How a three-helix minibinder meets a Roadblock/LAMTOR2 domain protein

The target is a Roadblock/LAMTOR2 domain-containing protein from an unclassified Candidatus Bathyarchaeota archaeon; the sequence used here may be one domain of it.

Target sequence: MSREERVLEALKESEDGLTIQEVIRKTGISKTAAIKYLATFKMAGKADFVESGPTRLWRLVTHKRVKKPSGKGGILKSLLRELTERADLTGSAIVKGEGVVLAAVLPKNMDYDKLETLASSLMRAGVRSIELAGMERFEEITVKGSKGRILALNEDGTFLIAFCKPDTMLGSVKLEMEELSKRIREALDSE

The binder is a minibinder of 63 residues, built from three helices.

Starting binder sequence: SRRERRLRRRFDREFERAMRAGDDEQKALLLVRMYRGIEIGDNEDLKYLRDRFLEALEREDDQ

The two are predicted to dock like this:
């Protein structure tokens, strides 16, 4: 059994997820190998982590279609630039459901770490809220602040995020995002 | 571009912090962000930083 398969099996056997140290202990692989495999699995959408107090628990993603990374970032980036320009946004992003940023037009004073944290927070809040309310599938979330709005749409497991100015007409932004989502799906599926 | 150079410098600072702190969970998170940044931006400087980071992790394993 390969080292990769041992890590996947260890995660599969765990109900609540594993820390990196638990992965190392269960598989007998080196710390560096565990870190590399877990990072690779997260990039591929096969695994993710949840925070439990001060720790991170790594687990398999079991309910989502995982699409192999394809190097489509340039195409996705130019689609986002088009959206950002047409809708007069301050930024935009395409994110897989587990919080993996596939492409972004970063707003001012934002980096990829903050974007990833923001995206993960929005998605978790939306999914958990809809689940608790018994409303089945999370479709969209809007967060309004005094200096802007954030709109995120769930398009079949791929999330489009728009960073909007405070006076932006969200209906028109949503329409542009829905049209773009078809083009994004085509780009991701054409590999 | 200017944005790519700022991104690279940010990752470089995080690399130094992660190695000093010795926190395996933070090291994994940083590696994910490097991989993502490379995939999104195709940044040659970030690819080089990733390789240096992996080499540093491997040296830790030898201790």
């Amino acid at each position: 059994m390969s080292r990769e398969e041992r890590v996947l099996e260890a995660l599969k056997e765990s109900e609540d997820g594993l820390t990196i140290q638990e992965v190392i202990r269960k598989t007998g692989i080196s710390k560096t190998a565990a870190i590399k495999y877990l990072a690779t699995f997260k990039m591929a959408g096969k695994a993710d982590f949840v925070e439990s107090g001060p720790t991170r628990l790594w687990r398999l993603v079991t309910h989502k279609r995982v699409k192999k990374p394809s190097g489509k970032g340039g195409i996705l980036k130019s689609l986002l630039r088009e959206l950002t320009e047409r809708a007069d946004l301050t930024g935009s992003a395409i994110v897989k459901g587990e919080g993996v940023v596939l492409a972004a037009v970063l707003p001012k004073n934002m980096d990829y770490d903050k974007l990833e944290t923001l995206a993960s927070s929005l998605m978790r809040a939306g999914v958990r809220s809809i689940e608790l309310a018994g409303m089945e599938r999370f479709e969209e979330i809007t967060v309004k602040g005094s200096k802007g709005r954030i709109l995120a749409l769930n398009e079949d497991g791929t999330f489009l995020i728009a960073f909007c100015k405070p006076d932006t007409m969200l209906g028109s932004v949503k329409l542009e995002m829905e049209e773009l989502s078809k083009r994004i799906r085509e780009a991701l599926d054409s590999e | 571009s200017r944005r790519e150079r700022r991104l690279r410098r940010r990752f470089d600072r995080e690399f130094e912090r992660a190695m000093r702190a010795g926190d395996d969970e933070q090291k994994a998170l940083l590696l994910v962000r490097m991989y993502r940044g490379i995939e999104i931006g195709d940044n040659e400087d970030l690819k080089y930083l990733r390789d240096r980071f992996l080499e540093a992790l491997e040296r830790e394993d030898d201790q």

Every structure and every effect on binding described here is computed, read from a structure prediction model's own assessment of the interface, and none has been measured. Whether any of these designs binds in reality is unknown.

In the starting pose, helix 2 does most of the work. Binder L31, V32 and Y35 lie against a greasy strip of target helix that includes I35, A39 and M43. Nearer the start of helix 2, binder D24 pairs with the positive charge of target K31, and binder E25 hydrogen-bonds to target W58. Binder A28 and L29 also face the target strands, at W58, F49 and R56. Helix 3 adds binder L57, E58 and D61 around target T32, while helix 1 contributes mainly a salt bridge from binder R10 to target D113. Each step below tests changes on the best design so far, called the parent.

Step 1 makes two changes, L7H in helix 1 and R36H in helix 2. The predicted effect is negative, and the parent stays. Position 7 has no steady target contact before or after. R36 lies along target M43, V100 and V101, with its charge uncomfortably near target K42; H36 keeps only M43, and binder I40 loses V101 and L102 as the binder resettles. Histidine's shorter reach may explain part of this, though the two changes are not separated.

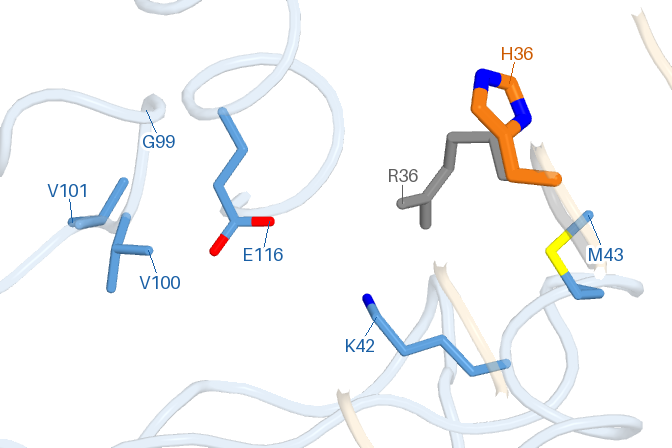
Close-up of R36H, with the old side chain in gray, the new one in orange and target residues, including K42, M43, V100 and V101, in blue. Dashes in these pictures mark polar contacts in a single prediction; some don't hold up in repeat predictions, and the text doesn't count them.

Step 2 changes two helix 2 residues, R33Q and Y35P. The pair is much less likely to bind, by the model, so the parent is kept. R33 only grazes target E116, but Y35 rests on target A39 and M43. The variant has no reliable placement on the target, so there are no new contacts to compare. Proline fits poorly inside a helix, which is a likely reason.

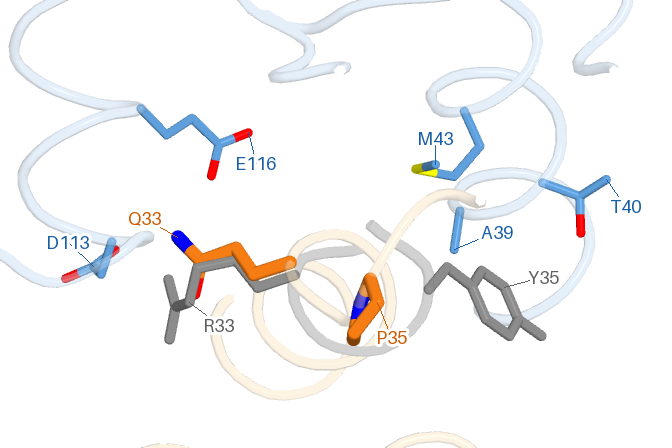
Close-up of Y35P and R33Q, with target A39, M43, D113 and E116 among the residues drawn.

Step 3 combines R3A in helix 1 with A28L and L29M in helix 2. The triple variant is superior by the score and becomes the new parent. A28 touches only target W58, whereas L28 reaches I20, I35, L38, A39 and W58. M29 trades F49 and R56 for K42, and R3 gives up only a marginal contact with Y112. Some contacts disappear elsewhere, including the hydrogen bond from binder E25 to the backbone of target I20. The larger greasy side chain at 28 probably helps by filling a nonpolar pocket, but the three changes arrive together.

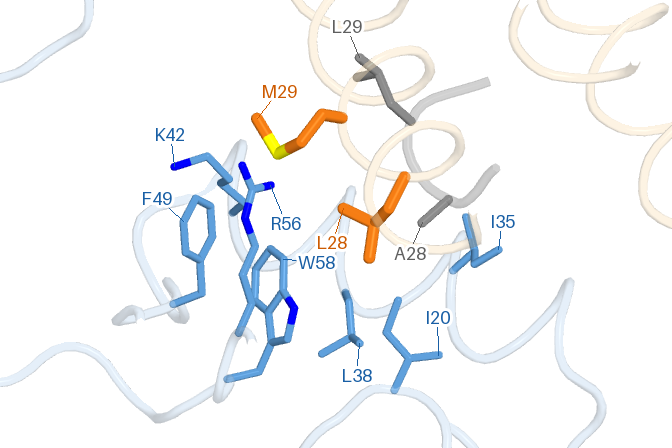
Close-up of A28L and L29M, with target I20, I35, L38, K42, F49, R56 and W58 drawn.

Step 4 makes L57I and E58Q, side by side in helix 3. Predicted affinity decreases, and the parent stays. I57 still touches target T32 but loses its backbone hydrogen bond to it, while Q58 gains one through its own backbone. Binder D61 picks up target K31, and binder L31 loses K36. These gains and losses nearly balance, so the contacts don't account for the drop.

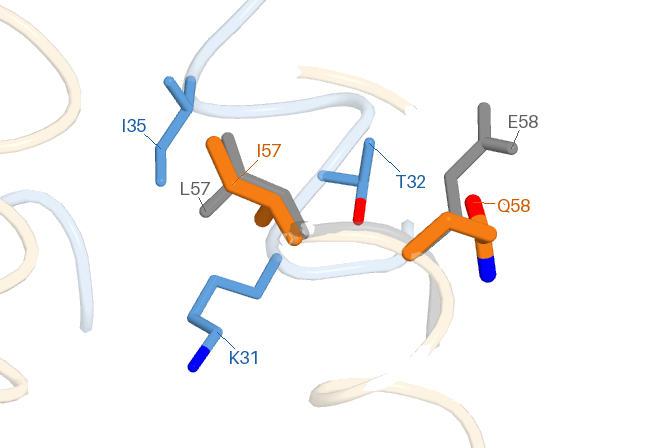
Close-up of L57I and E58Q, with target K31, T32 and I35 drawn.

Step 5 pairs F11L in helix 1 with E39P in helix 2. This is expected to be a far weaker binder, and it is not carried forward. F11 has no steady contact with the target in either version, and E39 loses only a faint touch on target M43. With so little lost directly, the harm more likely comes from proline disturbing helix 2, though F11L cannot be excluded.

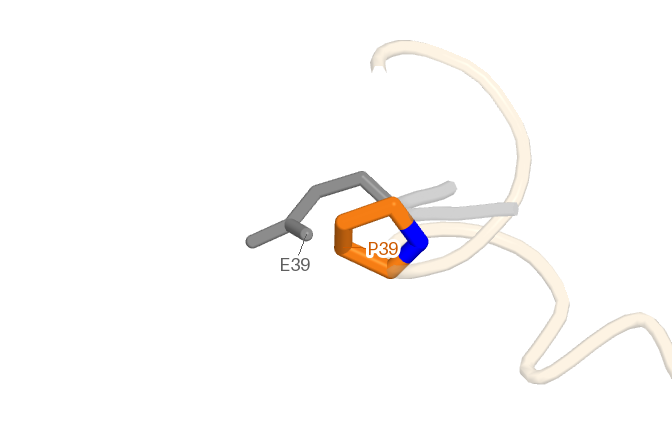
Close-up of E39P, where no target residue is close enough to be drawn.

Step 6 places V32W and Y35S in helix 2. The predicted effect is neutral, so the parent remains. W32 keeps target K42 and M43 and adds D113, but leaves A39; S35 keeps M43 and also leaves A39. The binder moves, giving binder E4 salt bridges with target K77 and R81 and placing binder L7 on L106, while M29 loses K42. The new contacts may simply offset the lost ones.

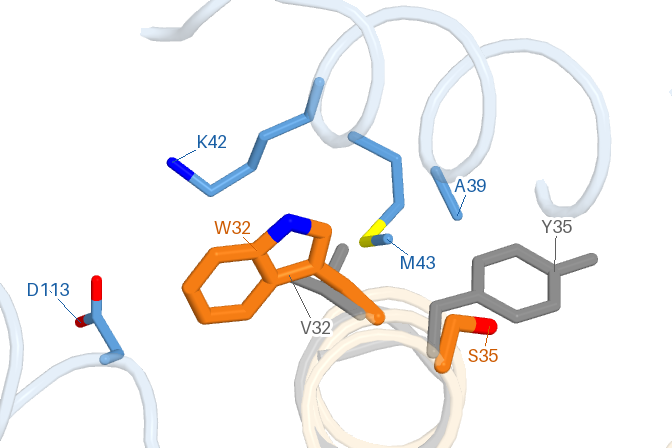
Close-up of V32W and Y35S, with target A39, K42, M43 and D113 drawn.

Step 7 makes three changes in helix 2: D24F, L31I and E39A. The variant is far inferior by the score, and the parent stays. In the parent, D24 forms a salt bridge with target K31, L31 nestles against I35, K36 and A39, and E39 just reaches M43. The model finds no dependable pose for the variant, so its contacts cannot show which change does the damage.

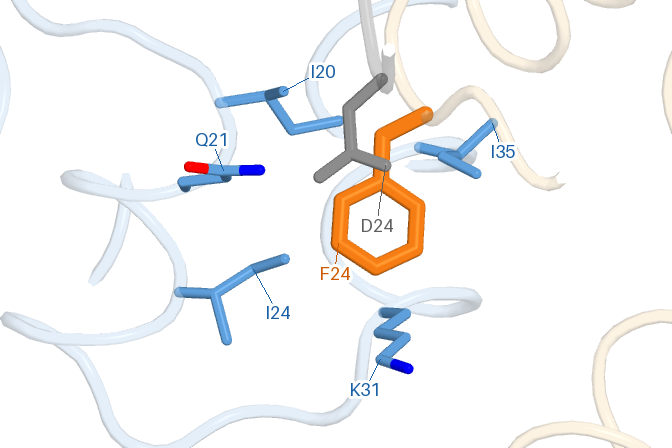
Close-up of D24F, with target I20, Q21, I24, K31 and I35 drawn.

Step 8 tries D24E in helix 2 with L57V in helix 3. By the model, this version is less likely to bind, and it is set aside. Yet E24 keeps the salt bridge with target K31 and adds I20, and V57 keeps both its contact and its backbone hydrogen bond with T32. Binder R33 even gains a salt bridge with target D113, while M29 swaps K42 for R56. The contacts give no clear reason for the decline.

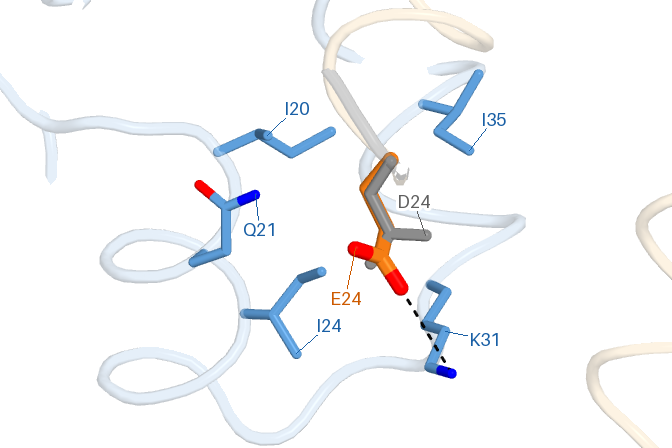
Close-up of D24E, with target I20, Q21, I24, K31 and I35 drawn.

Step 9 changes E25L and L28V, both in helix 2. The result is expected to be a weaker binder, and the parent is retained. L25 lies against target F49, R56 and W58 but gives up E25's contact with I20 and its hydrogen bond to W58. V28 keeps I35, L38, A39 and W58 but no longer reaches I20. A plausible reason is that leucine cannot replace the hydrogen bond, though the shorter valine may share the blame.

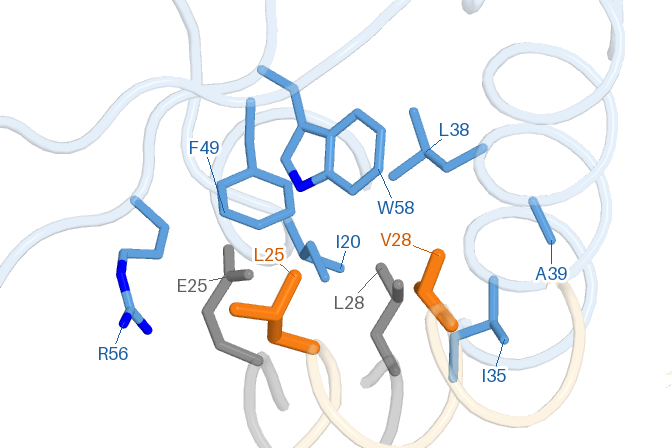
Close-up of L28V and E25L, with target I20, I35, L38, A39, F49, R56 and W58 drawn.

Step 10 makes D24M and E39Q in helix 2. Predicted affinity is essentially unchanged, and the parent stays. M24 loses the salt bridge with target K31 but touches I20, Q21, I24 and K31. Q39 makes only fleeting contacts, with M43, P69, S70, G73 and L102. Methionine's added greasy contact may make up for the missing charge pair.

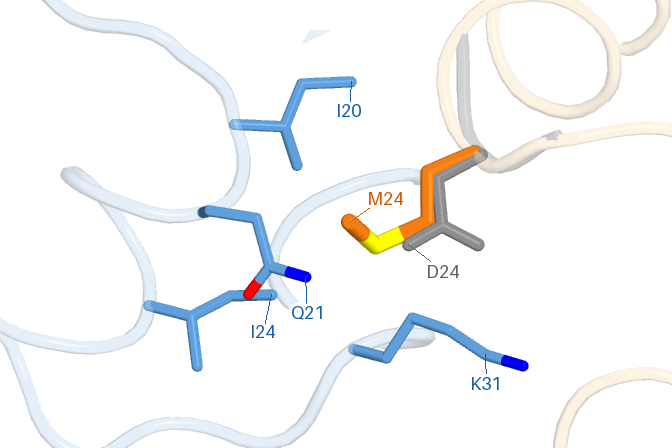
Close-up of D24M, with target I20, Q21, I24 and K31 drawn.

Step 11 introduces R36W and I40N, toward the end of helix 2. The model scores the pair as inferior, and it goes no further. W36 sits on target M43, just as R36 does in this parent. I40 has no steady contact here, and N40 adds only faint ones with K77 and Y112. The listed contacts scarcely change, so they leave the loss unexplained.

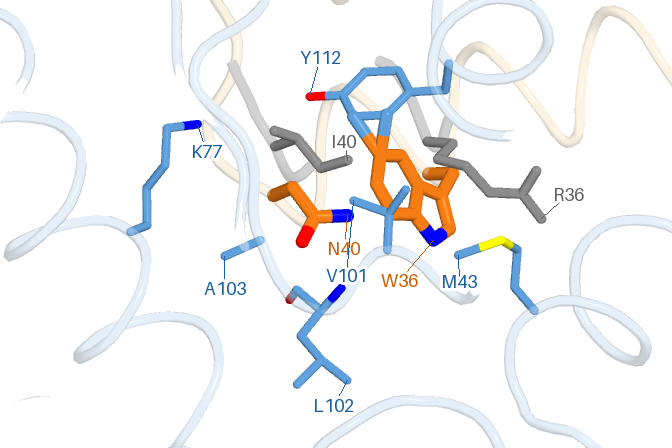
Close-up of R36W and I40N, with target M43, K77, V101, L102, A103 and Y112 drawn.

Step 12 joins E25R in helix 2 to L54M in helix 3. The predicted effect is strongly negative, and the parent holds. E25 touches target I20 and R56 and hydrogen-bonds to W58; L54 rests on K36. The variant does not settle into a trustworthy pose. An arginine beside target R56 would put two positive charges together, a likely problem, but L54M is not tested apart from it.

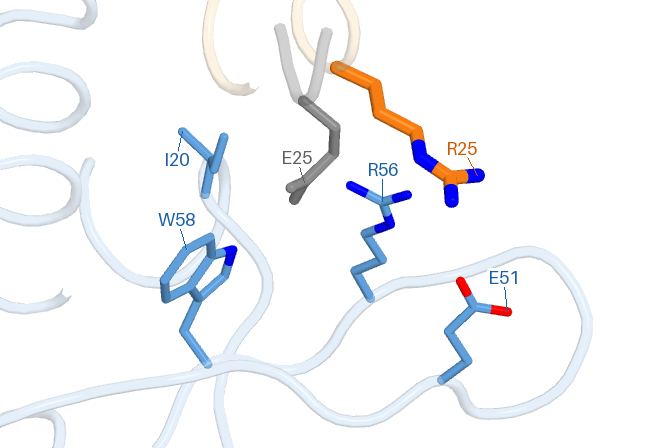
Close-up of E25R, with target I20, E51, R56 and W58 drawn.

Step 13 makes L28V and Y35I in helix 2 and E58P in helix 3. By the model, this triple variant is much less likely to bind, and the parent remains. L28 covers target I20, I35, L38, A39 and W58, Y35 covers A39 and M43, and E58 sits on T32; none of this survives in a well-defined pose. Proline within helix 3 is a probable culprit, but not a proven one.

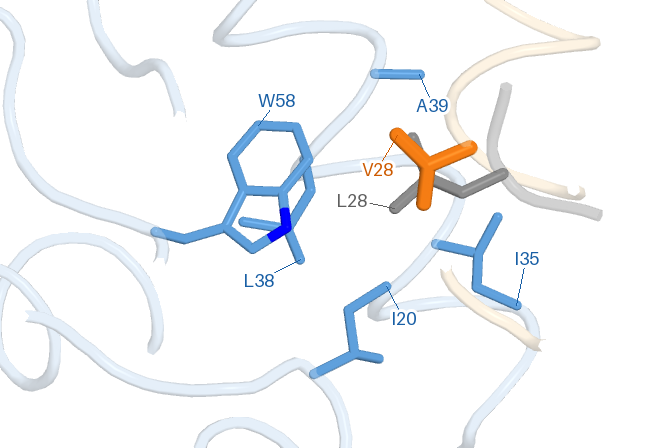
Close-up of L28V, with target I20, I35, L38, A39 and W58 drawn.

Step 14 changes D24N and E39L in helix 2. Predicted affinity increases, and this becomes the parent. N24 loses the salt bridge with target K31 but touches I20, K31 and I35. L39 makes only light contact with M43 and T117. As the binder adjusts, D61 in helix 3 forms a salt bridge with K31 and a hydrogen bond to S30. D61 may therefore take over the charge pairing that D24 gives up.

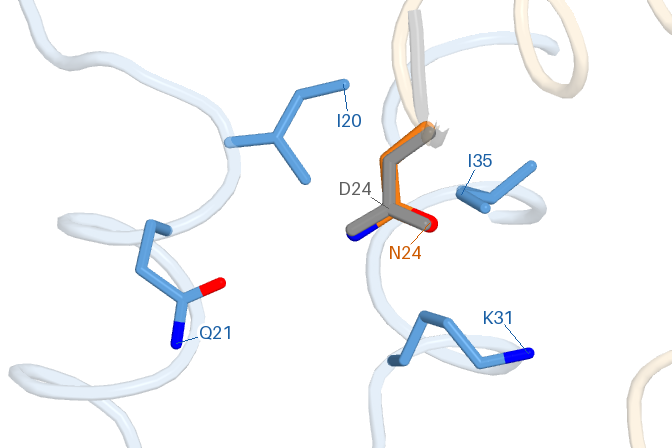
Close-up of D24N, with target I20, Q21, K31 and I35 drawn.

Step 15 tests A3E in helix 1 and E25K in helix 2. The pair is expected to be a far weaker binder, so the parent stands. A3 has no steady target contact, while E25 now holds a salt bridge with target R56, a hydrogen bond to W58 and contact with I20. The variant has no secure pose. Lysine would probably repel R56 where glutamate attracts it.

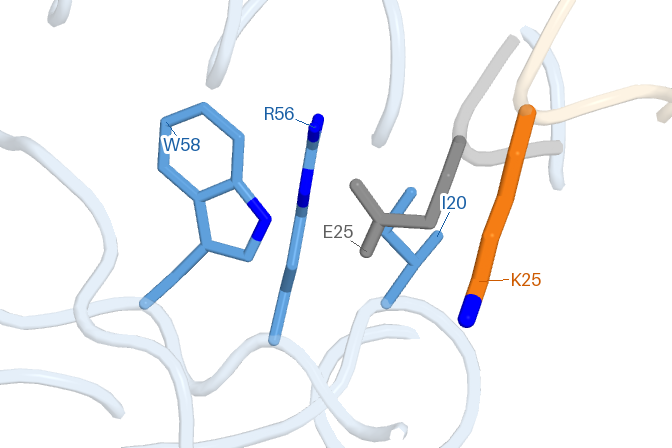
Close-up of E25K, with target I20, R56 and W58 drawn.

Step 16 makes R2E in helix 1, V32S in helix 2 and D61K in helix 3. The result is far inferior by the score, and the parent is kept. Position 2 touches nothing steadily in either version, and S32 keeps target A39 and K42. K61, however, loses every contact D61 makes with S30, K31 and T32. Placing a positive charge near K31 is the likeliest fault, though the three changes come together.

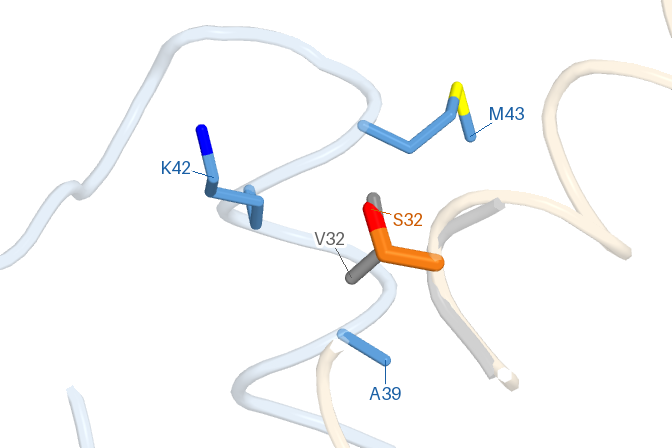
Close-up of V32S, with target A39, K42 and M43 drawn.

Step 17 pairs E25A with M29Q in helix 2. The predicted effect is negative, and the parent stays. A25 merely brushes target I20 and R56, losing the salt bridge and the hydrogen bond to W58. Q29 gains a hydrogen bond to R56 but leaves K42 and F49. Alanine is probably too small and too nonpolar to do glutamate's job.

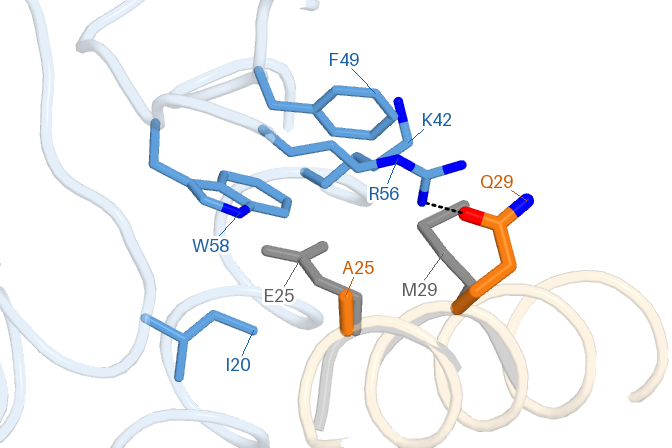
Close-up of E25A and M29Q, with target I20, K42, F49, R56 and W58 drawn.

Step 18 makes L39E and G41Y, at the end of helix 2. The variant is much more likely to bind, by the model, and it becomes the parent. E39, the residue the starting design had here, now hydrogen-bonds to target S70. Y41 lies against L188, where G41 touches nothing. The binder also shifts so that S1 meets G157 and the backbone of R2 hydrogen-bonds with that of D156, although R2 comes near the like charge of R137. Tyrosine probably helps by offering a broad aromatic surface where glycine has no side chain, but E39 shares the credit.

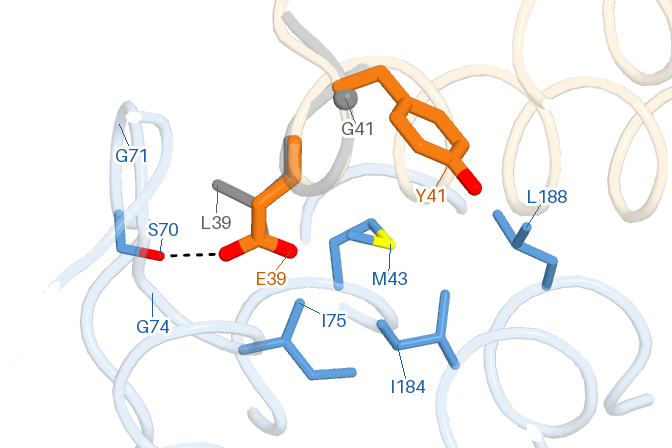
Close-up of L39E and G41Y, with target M43, S70, G71, G74, I75, I184 and L188 drawn.

This last parent is the best design overall, predicted to bind far more strongly than the starting one. It differs by R3A, D24N, A28L, L29M and G41Y.

Final binder sequence: SRAERRLRRRFDREFERAMRAGDNEQKLMLLVRMYRGIEIYDNEDLKYLRDRFLEALEREDDQ

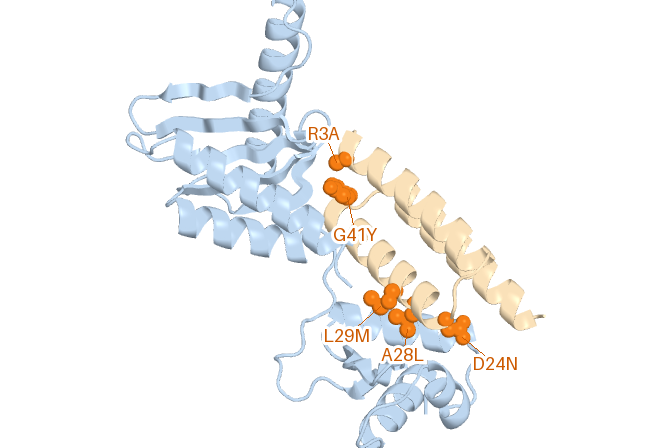
The whole final complex, with the target in pale blue, the binder in pale orange and the side chains that differ from the start as orange spheres.

What this target wants, as far as the predictions go, is a helix 2 that is greasy in the middle and polar at chosen points. Binder L28, L31, V32 and Y35 cover target I20, I35, L38, A39 and M43. Leucine is favored at 28, since both variants with valine there score worse, though always alongside other changes. Positions 32 and 35 look more tolerant: W32 with S35 costs nothing by the score.

Position 25 calls for glutamate, which suits target R56 and W58. Leucine, alanine, lysine and arginine all come out worse there, each with a partner change, and the two positive residues fare worst. Position 24 does not need a charge: asparagine appears in an improved design and methionine in a neutral one. Aspartate at 61 is the better place for a negative charge facing K31, and lysine there is best avoided. Leucine at 57, on T32, is also worth keeping, since the variants with isoleucine and valine both score lower.

At the far end of helix 2, the predictions favor E39 near S70 and an aromatic Y41 on L188, tested only as a pair. In the final pose, helix 1 adds salt bridges from binder E4 to target K96, R6 to D156 and R10 to D189; these look useful but are never tested directly. Finally, proline inside helix 2 or 3 is a poor bet: all three variants that carry one score far worse, whatever accompanies it.